# Editing a minibinder against a putative pre-16S rRNA nuclease

A tyrosine sits on a loop of the target, just ahead of a helix studded with glutamates and hydrophobic side chains. The protein is a putative pre-16S rRNA nuclease from Candidatus Kuenenbacteria, and this patch was the site for a 69-residue minibinder. Every structure and outcome here is a model's prediction, not an experimental result.

Target sequence: MRSTDGRILGIDFGEKNIGLAISDREQSQAFVYGTLKVSNNLFDDLKEICEKELIDKIVVGLPLSLKGEYTNKTEEVVYFVEELEIKTKLLVETQDERLSSVEADKTGSGHGRDEESARIILQSYLDKKNS

Starting binder: SRQEILSSLLRAYMRIGRRVRENPGVENERVRAAHRAFFEAMKAGDVERAREALERYLREFLAALERAQ

This is the structural model for those sequences.
């Protein structure tokens, strides 16, 4: 699971938009990358990004209810993860998230910044990985 | 806790899923049915049902793998 040269791509999957974040090569800090629209080209676009940016692992936020329960949204994300692994041939891991007062405050981060949510997801993963 | 157990089951499910994808031709209706049952149990928060479905998923994968070899 160790990478010395690859970057990690963080994803906040949504119905219409996908937020993207990318790590540095040391896999210690996450940065916003951009946003993609959900379309027939989504997986091709993600493959191109992974090749261009030399991604060797993907991390996707796994949304849970405030009680930590699985929902239909959770299931949708798991299906996305499975398809993403198939299409990219990369290891895709999930980072559990609870919808919390911080997530409710995403109205503020919802300044059209799906990529900021992806950055938070990725940074949380990196912090756990490096601790 | 119940949540920690459910999270562990999902991780195991995803590890098995990776092995299924690494072995083209092992996917069949029994494997898919176990996959669906696991997901319904996870949404219900039913640890026992989820564990049983995961065990079936693994058994059906292994049985299919044996037949493909």
């Amino acid at each position: 699971m160790r990478s010395t040269d690859g970057r990690i791509l963080g994803i906040d999957f949504g119905e219409k938009n996908i937020g993207l974040a990318i790590s540095d090569r040391e896999q210690s800090q996450a940065f916003v990358y951009g946003t993609l629209k959900v379309s027939n080209n989504l997986f091709d676009d993600l493959k191109e990004i992974c090749e261009k940016e030399l991604i060797d692992k993907i991390v996707v936020g796994l949304p849970l209810s405030l009680k930590g329960e699985y929902t239909n949204k959770t299931e949708e994300v798991v299906y996305f993860v499975e398809e993403l692994e198939i299409k990219t041939k990369l290891l895709v891991e999930t980072q559990d998230e609870r919808l919390s007062s911080v997530e409710a405050d995403k109205t503020g981060s919802g300044h059209g910044r799906d990529e900021e949510s992806a950055r938070i997801i990725l940074q949380s993963y990196l912090d756990k990985k490096n601790s | 806790s119940r949540q920690e157990i459910l999270s562990s089951l999902l991780r195991a499910y995803m590890r098995i899923g990776r092995r299924v994808r690494e072995n083209p031709g092992v996917e069949n209706e029994r494997v898919r049915a176990a996959h669906r049952a696991f997901f319904e149990a996870m949404k219900a928060g039913d640890v026992e049902r989820a564990r049983e479905a995961l065990e079936r998923y693994l058994r059906e994968f292994l049985a299919a793998l044996e037949r493909a070899q």

On the binder's first helix, Gln3, Ser7 and Tyr13 hydrogen-bonded to the target's Gly68 backbone, Asp96 and Glu82, respectively. Leu10 met the target's loop tyrosine, Tyr70, while Met14 lay against Val81 and Thr94, and Arg18 and Arg21 paired with Glu85. On its second helix, His35, Phe39, Met42 and Lys43 faced the target from Tyr70 to Tyr79.

A script chose the edits, applying each set to the incumbent, the best design so far.

## Trial 1: Arg18 to Asn, Met42 to Trp

This variant's predicted interaction lost strength against the incumbent. Arg18 had formed a salt bridge with the target's Glu85 and a hydrogen bond to its Val92 backbone, while Met42 rested on Tyr70. Short, neutral asparagine cannot supply that bridge, but the variant could not be placed reliably, and either edit may have been responsible.

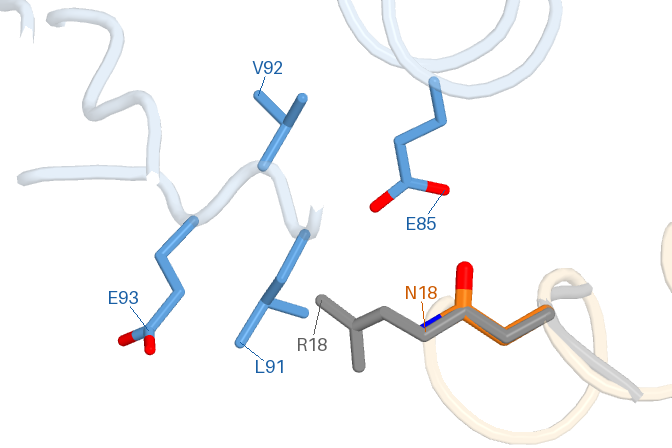
Arg18 to Asn, overlaid on the earlier pose, with the old side chain gray, the new one orange and target residues Glu85, Leu91, Val92 and Glu93 blue. Here and below, any dashes link polar atoms that lie close in one sampled model; the discussion ignores those that don't recur across predictions.

## Trial 2: Phe39 to His

With this edit, binding was predicted to be about the same. Histidine kept phenylalanine's contacts with the target's Glu75 and Val78, reached Tyr79 and hydrogen-bonded to Tyr70. Elsewhere, binder Ser7 lost its bond to Asp96. Gains and losses may have cancelled, and the incumbent stayed.

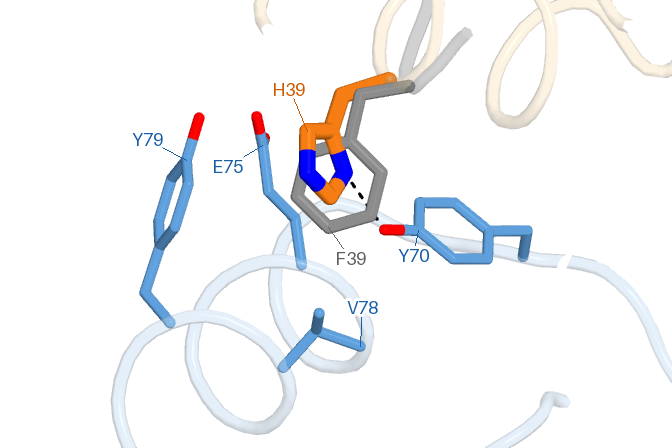
Phe39 to His, with target residues Tyr70, Glu75, Val78 and Tyr79.

## Trial 3: Lys43 to Tyr

Assessed against the target, this variant showed a loss in predicted affinity. Lys43 had lain along the target's Thr71, hydrogen-bonded to Asn72 and paired with Glu75. No dependable structure emerged, but an uncharged ring probably suited this polar corner less well than a flexible, positive side chain.

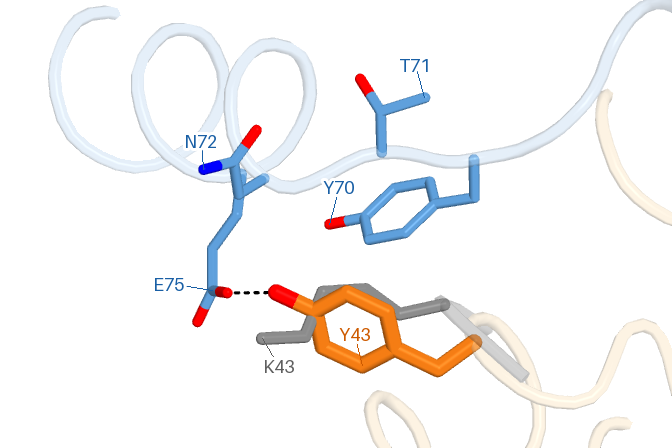
Lys43 to Tyr, with target residues Tyr70, Thr71, Asn72 and Glu75.

## Trial 4: Tyr13 to Met, Lys43 to Tyr

The model's guess was that this pair weakened binding, and it left the geometry uncertain. Methionine lacks the hydroxyl that let Tyr13 bond to the target's Glu82. However, Lys43 to Tyr had already done worse alone, so this trial said little about position 13.

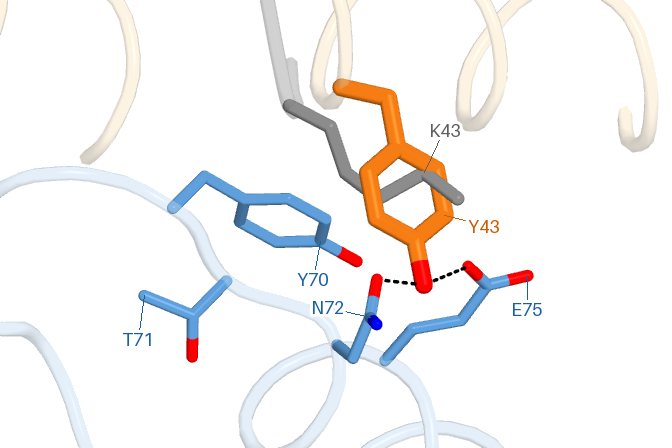
The Lys43 to Tyr edit of this pair, beside the target's Tyr70, Thr71, Asn72 and Glu75.

## Trial 5: Leu10 to Phe, His35 to Asp

The modelled interaction was weaker than the incumbent's, with no trustworthy placement. Leu10 had touched the target's Tyr70, and His35 its Tyr79. Phenylalanine may have been too bulky, or aspartate may have been repelled by the acidic helix; the trial could not separate the two.

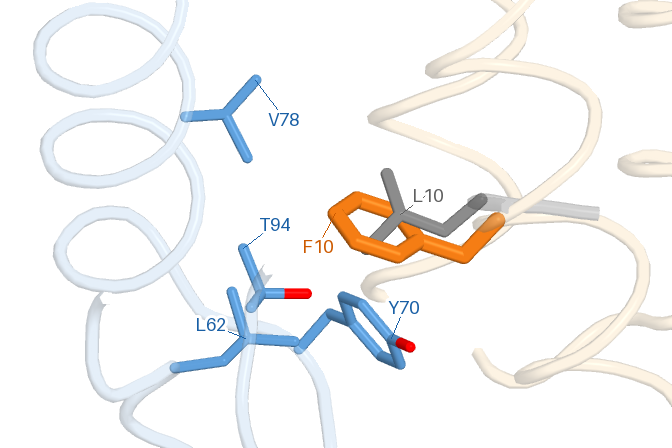
Leu10 to Phe, with target residues Leu62, Tyr70, Val78 and Thr94.

## Trial 6: Arg21 to His

Making this edit was expected to leave binding essentially untouched. Histidine kept the contact with the target's Ile86 but gave up the salt bridge to Glu85. That bridge seemed dispensable here, perhaps because binder Arg18 paired with the same glutamate. The incumbent kept its arginine.

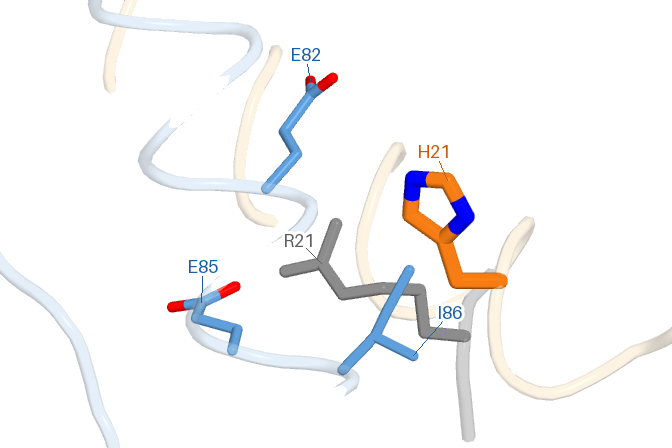
Arg21 to His, with target residues Glu82, Glu85 and Ile86.

## Trial 7: Tyr13 to Asn, Lys43 to Trp

This variant registered a loss in computed affinity. Its contacts could not be read with confidence, but another aromatic at position 43 again removed the charge facing the target's Glu75. Asparagine may also have been too short to reach Glu82 as Tyr13 had.

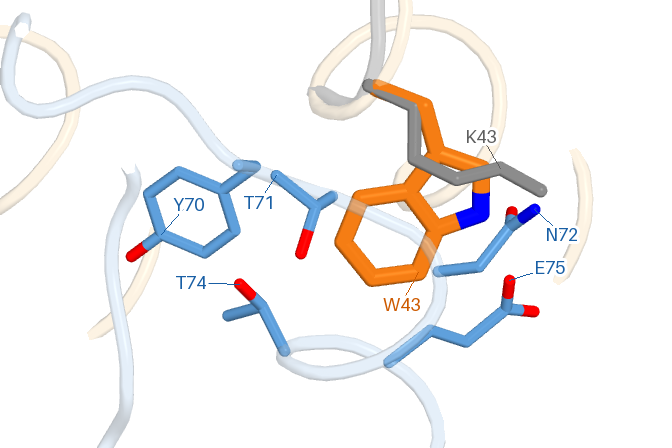
Lys43 to Trp, overlaid on the earlier pose, with target residues Tyr70, Thr71, Asn72, Thr74 and Glu75.

## Trial 8: His35 to Tyr, Phe39 to Trp

The prediction was that these edits strengthened binding greatly, and both entered the incumbent. Trp39 retained the contacts with the target's Glu75 and Val78 and extended to Thr74. Tyr35 only grazed Glu75, whereas histidine had leaned on Tyr79. Binder Lys43 settled against Asn72, while Ser7 and Arg18 lost their hydrogen bonds to Asp96 and Val92.

The broader indole ring, covering more of the target's helix, was a plausible source of the gain, although neither edit was tested alone.

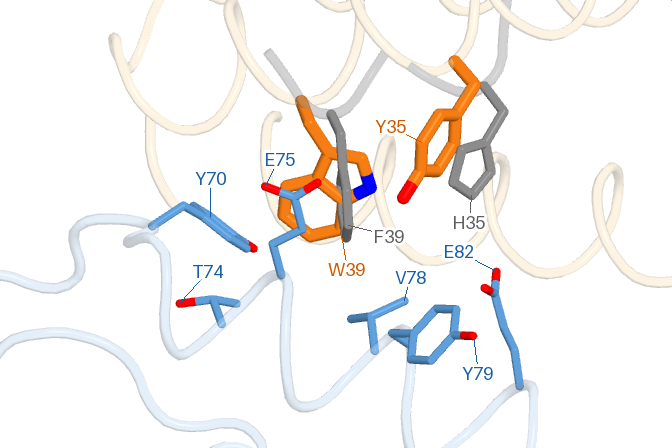
His35 to Tyr and Phe39 to Trp, with target residues Tyr70, Thr74, Glu75, Val78, Tyr79 and Glu82.

## Trial 9: Asn23 to Ile

The predicted interaction gained strength over the incumbent, and Ile23 was carried forward. Neither residue at this binder loop position made lasting contact with the target, though binder Tyr13 now met the target's Val78. The effect may have been indirect; the contacts did not show how it arose.

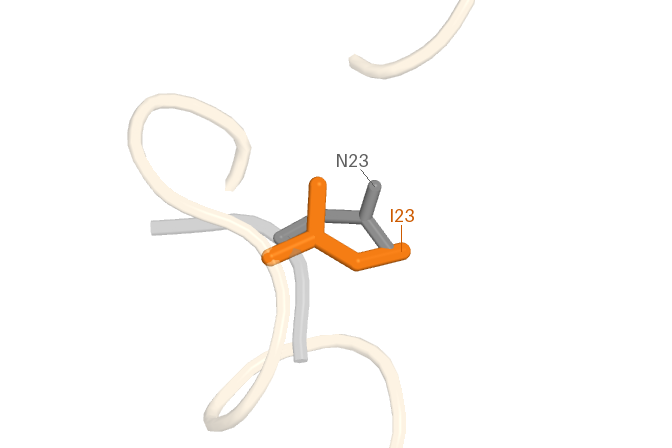
Asn23 to Ile, with the old binder overlaid on the new pose and no target residue near enough to draw.

## Trial 10: Leu10 to Ile, Gly17 to His

With these edits, binding was predicted to be severely compromised, and the binder found no convincing position. Leu10 had by now been nestling against the target's Tyr70 and Val78, while Gly17 just brushed Glu82. Isoleucine's different branching could have spoiled the fit, and histidine could have crowded the space glycine left open.

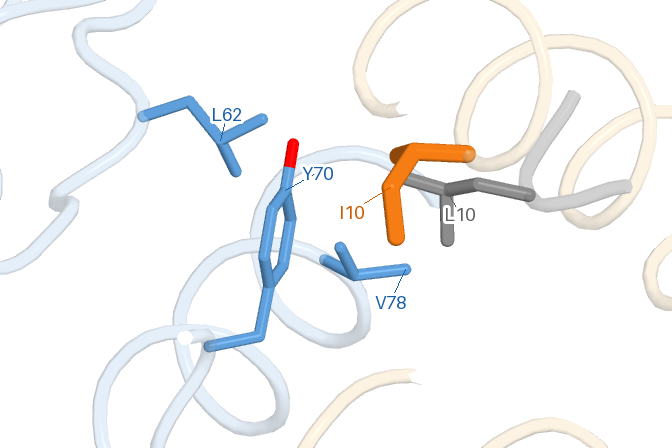
Leu10 to Ile, with target residues Leu62, Tyr70 and Val78.

## Trial 11: Arg21 to Ala, Trp39 to Phe

The result was a large loss in predicted affinity. In the incumbent, Arg21 had moved to lie against the target's Tyr79 and form salt bridges with Glu82 and Glu83. Alanine offers neither that reach nor that charge, and phenylalanine has less surface for Thr74, Glu75 and Val78. Either could have mattered, and the new complex was too uncertain to interpret.

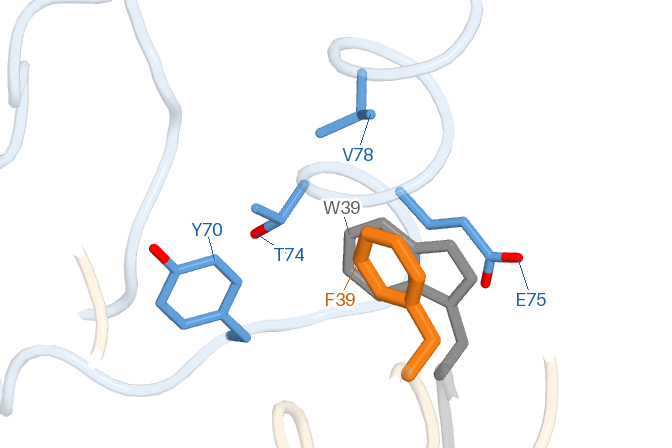
Trp39 to Phe, with target residues Tyr70, Thr74, Glu75 and Val78.

## Trial 12: Leu6 to Tyr, Met14 to Tyr

The model suggested that this pair weakened binding sharply, and it gave no reliable arrangement. Leu6 had rested on the target's Tyr70, and Met14 on Val78 and Val81. Rigid rings with polar tips may have fitted poorly where aliphatic side chains had sat, at one position or both.

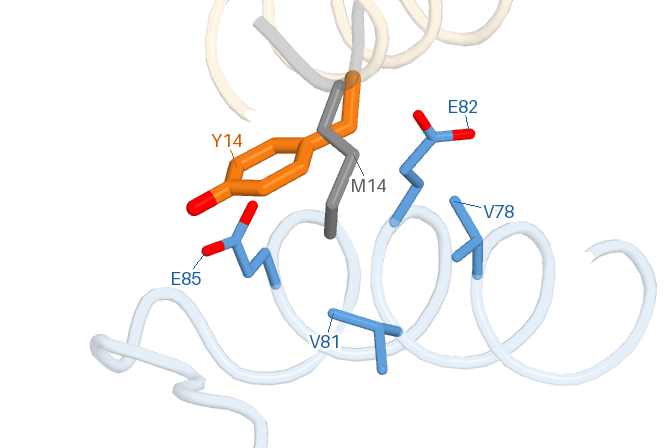
Met14 to Tyr, overlaid on the earlier pose, with target residues Val78, Val81, Glu82 and Glu85.

## Trial 13: Met42 to Ser

The computed interaction lost much of its strength. Serine still touched the target's Tyr70, which also gained a contact with binder Trp39 and a hydrogen bond to the Leu6 backbone. Farther away, however, Tyr13 came off the target's Val78, and Arg21 no longer lay snugly against Tyr79 and Glu83. Methionine's hydrophobic bulk probably helped seat the whole binder.

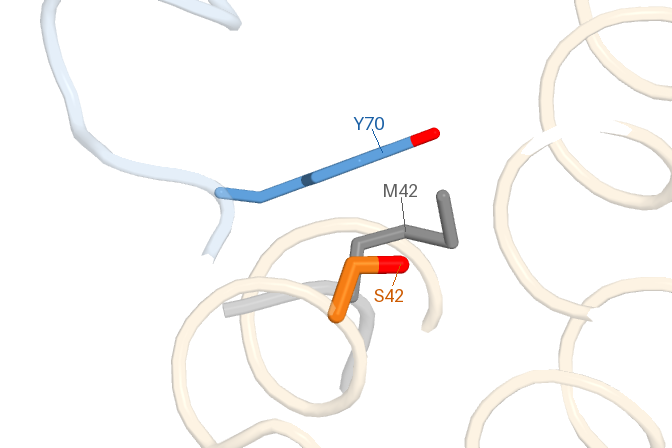
Met42 to Ser, beside the target's Tyr70.

## Trial 14: Leu10 to Ile

Made alone, this edit was expected to compromise binding badly, so it could account for trial 10 without Gly17 to His. Isoleucine matches leucine in size but branches closer to the backbone and favors helices less. The fit against the target's Tyr70 and Val78 probably depended on leucine's shape, though no dependable structure confirmed this.

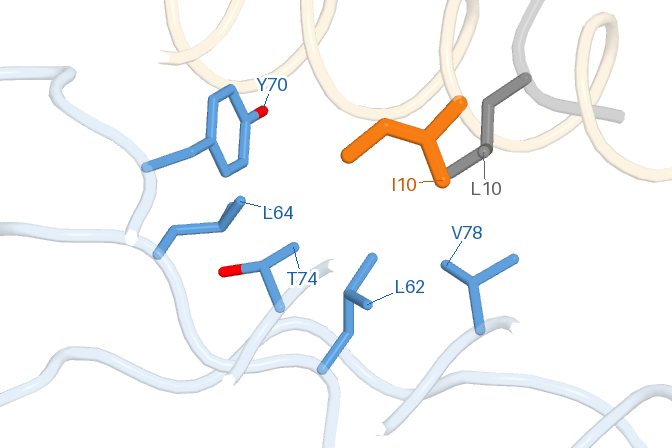
Leu10 to Ile, with target residues Leu62, Leu64, Tyr70, Thr74 and Val78.

## Trial 15: Met14 to Lys, Arg21 to Tyr

Against the target, this variant showed a steep fall in modelled affinity. Lys14 only skimmed the target's Val78, Val81, Glu82 and Val92, where methionine had sat firmly on the valines. Tyr21 met Ile86 in place of arginine's salt bridges to Glu82 and Glu83, and binder Tyr35 gained a hydrogen bond to Glu75. Adding charge beside valines and removing it beside glutamates could both have hurt.

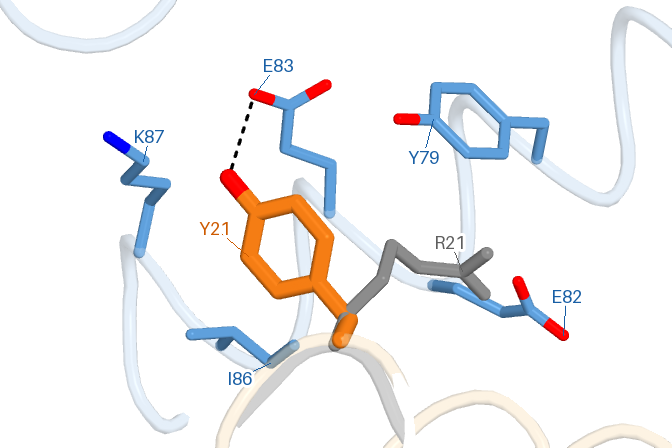
Arg21 to Tyr, with target residues Tyr79, Glu82, Glu83, Ile86 and Lys87.

## Trial 16: Gln3 to Pro, Trp39 to Phe

The model's estimate was much weaker binding. Proline lost glutamine's faint contacts with the target's Gly68 and Tyr70, and Phe39 touched Tyr70 instead of Thr74. Binder Tyr35 engaged Tyr79, but Leu6, Tyr13 and Arg21 let go of Tyr70, Val78 and Tyr79, respectively. As in trial 11, a large loss accompanied the smaller ring, which pointed to position 39 without isolating it.

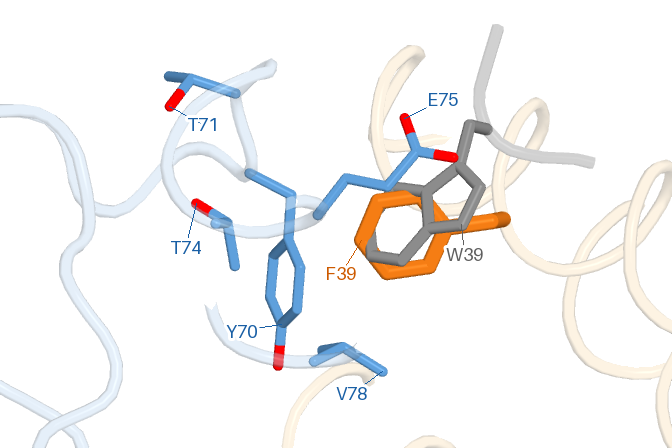
Trp39 to Phe, with target residues Tyr70, Thr71, Thr74, Glu75 and Val78.

## Trial 17: Gln3 to Pro, Tyr35 to Asn

The predicted interaction grew stronger than the incumbent's, and both edits were kept. Asn35 hydrogen-bonded to the target's Tyr79, where Tyr35 had held no stable contact. Pro3 had no persistent partner, and binder Arg21 lost its Glu82 salt bridge and its close fit against Tyr79 and Glu83.

The small amide may have suited Tyr79, and proline is often tolerated at the start of a helix, so the credit could not be assigned. Proline's presence here did make Trp39 to Phe the likelier cause of the previous loss.

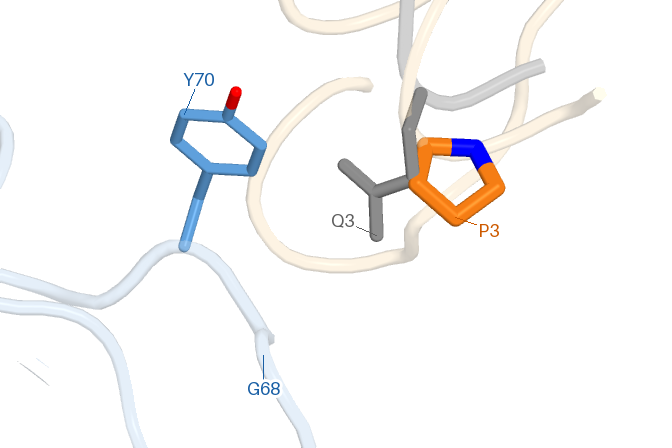
Gln3 to Pro, with target residues Gly68 and Tyr70.

## Trial 18: Leu6 to Met, Trp39 to Arg

With these edits, binding was predicted to suffer heavily, and the binder shifted. Arg39 abandoned the target's Thr74, Glu75 and Val78 for Tyr79, while Met6 met Gly68 instead of Tyr70. Binder Leu10, Met14 and Arg18 gained interactions with Leu62, Thr94 and Glu85, but Tyr13 lost Val78, Arg18 lost Ile86 and Arg21 lost its Glu83 bridge. Arginine probably could not replace tryptophan's broad face, though Met6 may have contributed.

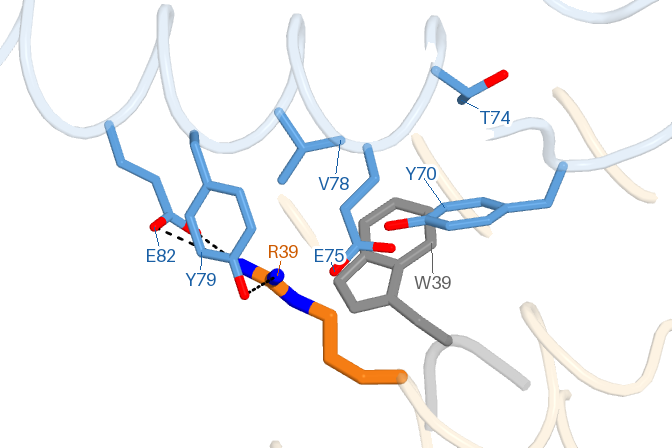
Trp39 to Arg, with target residues Tyr70, Thr74, Glu75, Val78, Tyr79 and Glu82.

## The final design: Gln3 to Pro, Asn23 to Ile, His35 to Asn, Phe39 to Trp

The best design came from trial 17. It was predicted to bind far better than the start, with a confidently modelled interface.

Final sequence: SRPEILSSLLRAYMRIGRRVREIPGVENERVRAANRAFWEAMKAGDVERAREALERYLREFLAALERAQ

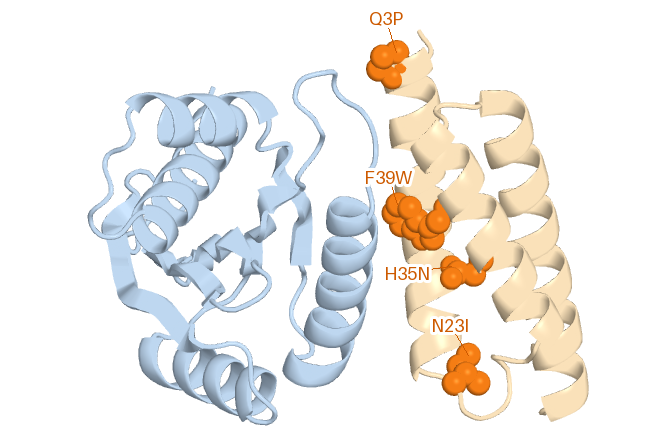
The final complex, with the target pale blue, the binder pale orange and side chains that differ from the start as orange spheres.

## What this target wants from a binder

The predictions favored hydrophobic cover for the target's Tyr70, Val78 and Val81. Binder Leu6 and Met42 met the tyrosine, while Leu10, Tyr13 and Met14 covered the valines. The best designs had tryptophan at 39, spanning Thr74, Glu75 and Val78.

Around that core, they favored complementary polar side chains: lysine at 43 for the target's Asn72 and Glu75, long arginines at 18 and 21 along the stretch from Glu82 to Ile86, and possibly asparagine at 35 for Tyr79. The case for Arg21 was mixed, since histidine did as well in the starting design. Isoleucine at 23 helped without a steady contact of its own.

The clearest things to avoid were isoleucine at 10, serine at 42 and tyrosine at 43, each unfavorable alone. Paired edits also argued, less directly, against replacing Trp39 or putting a charged or bulky aromatic side chain at 14.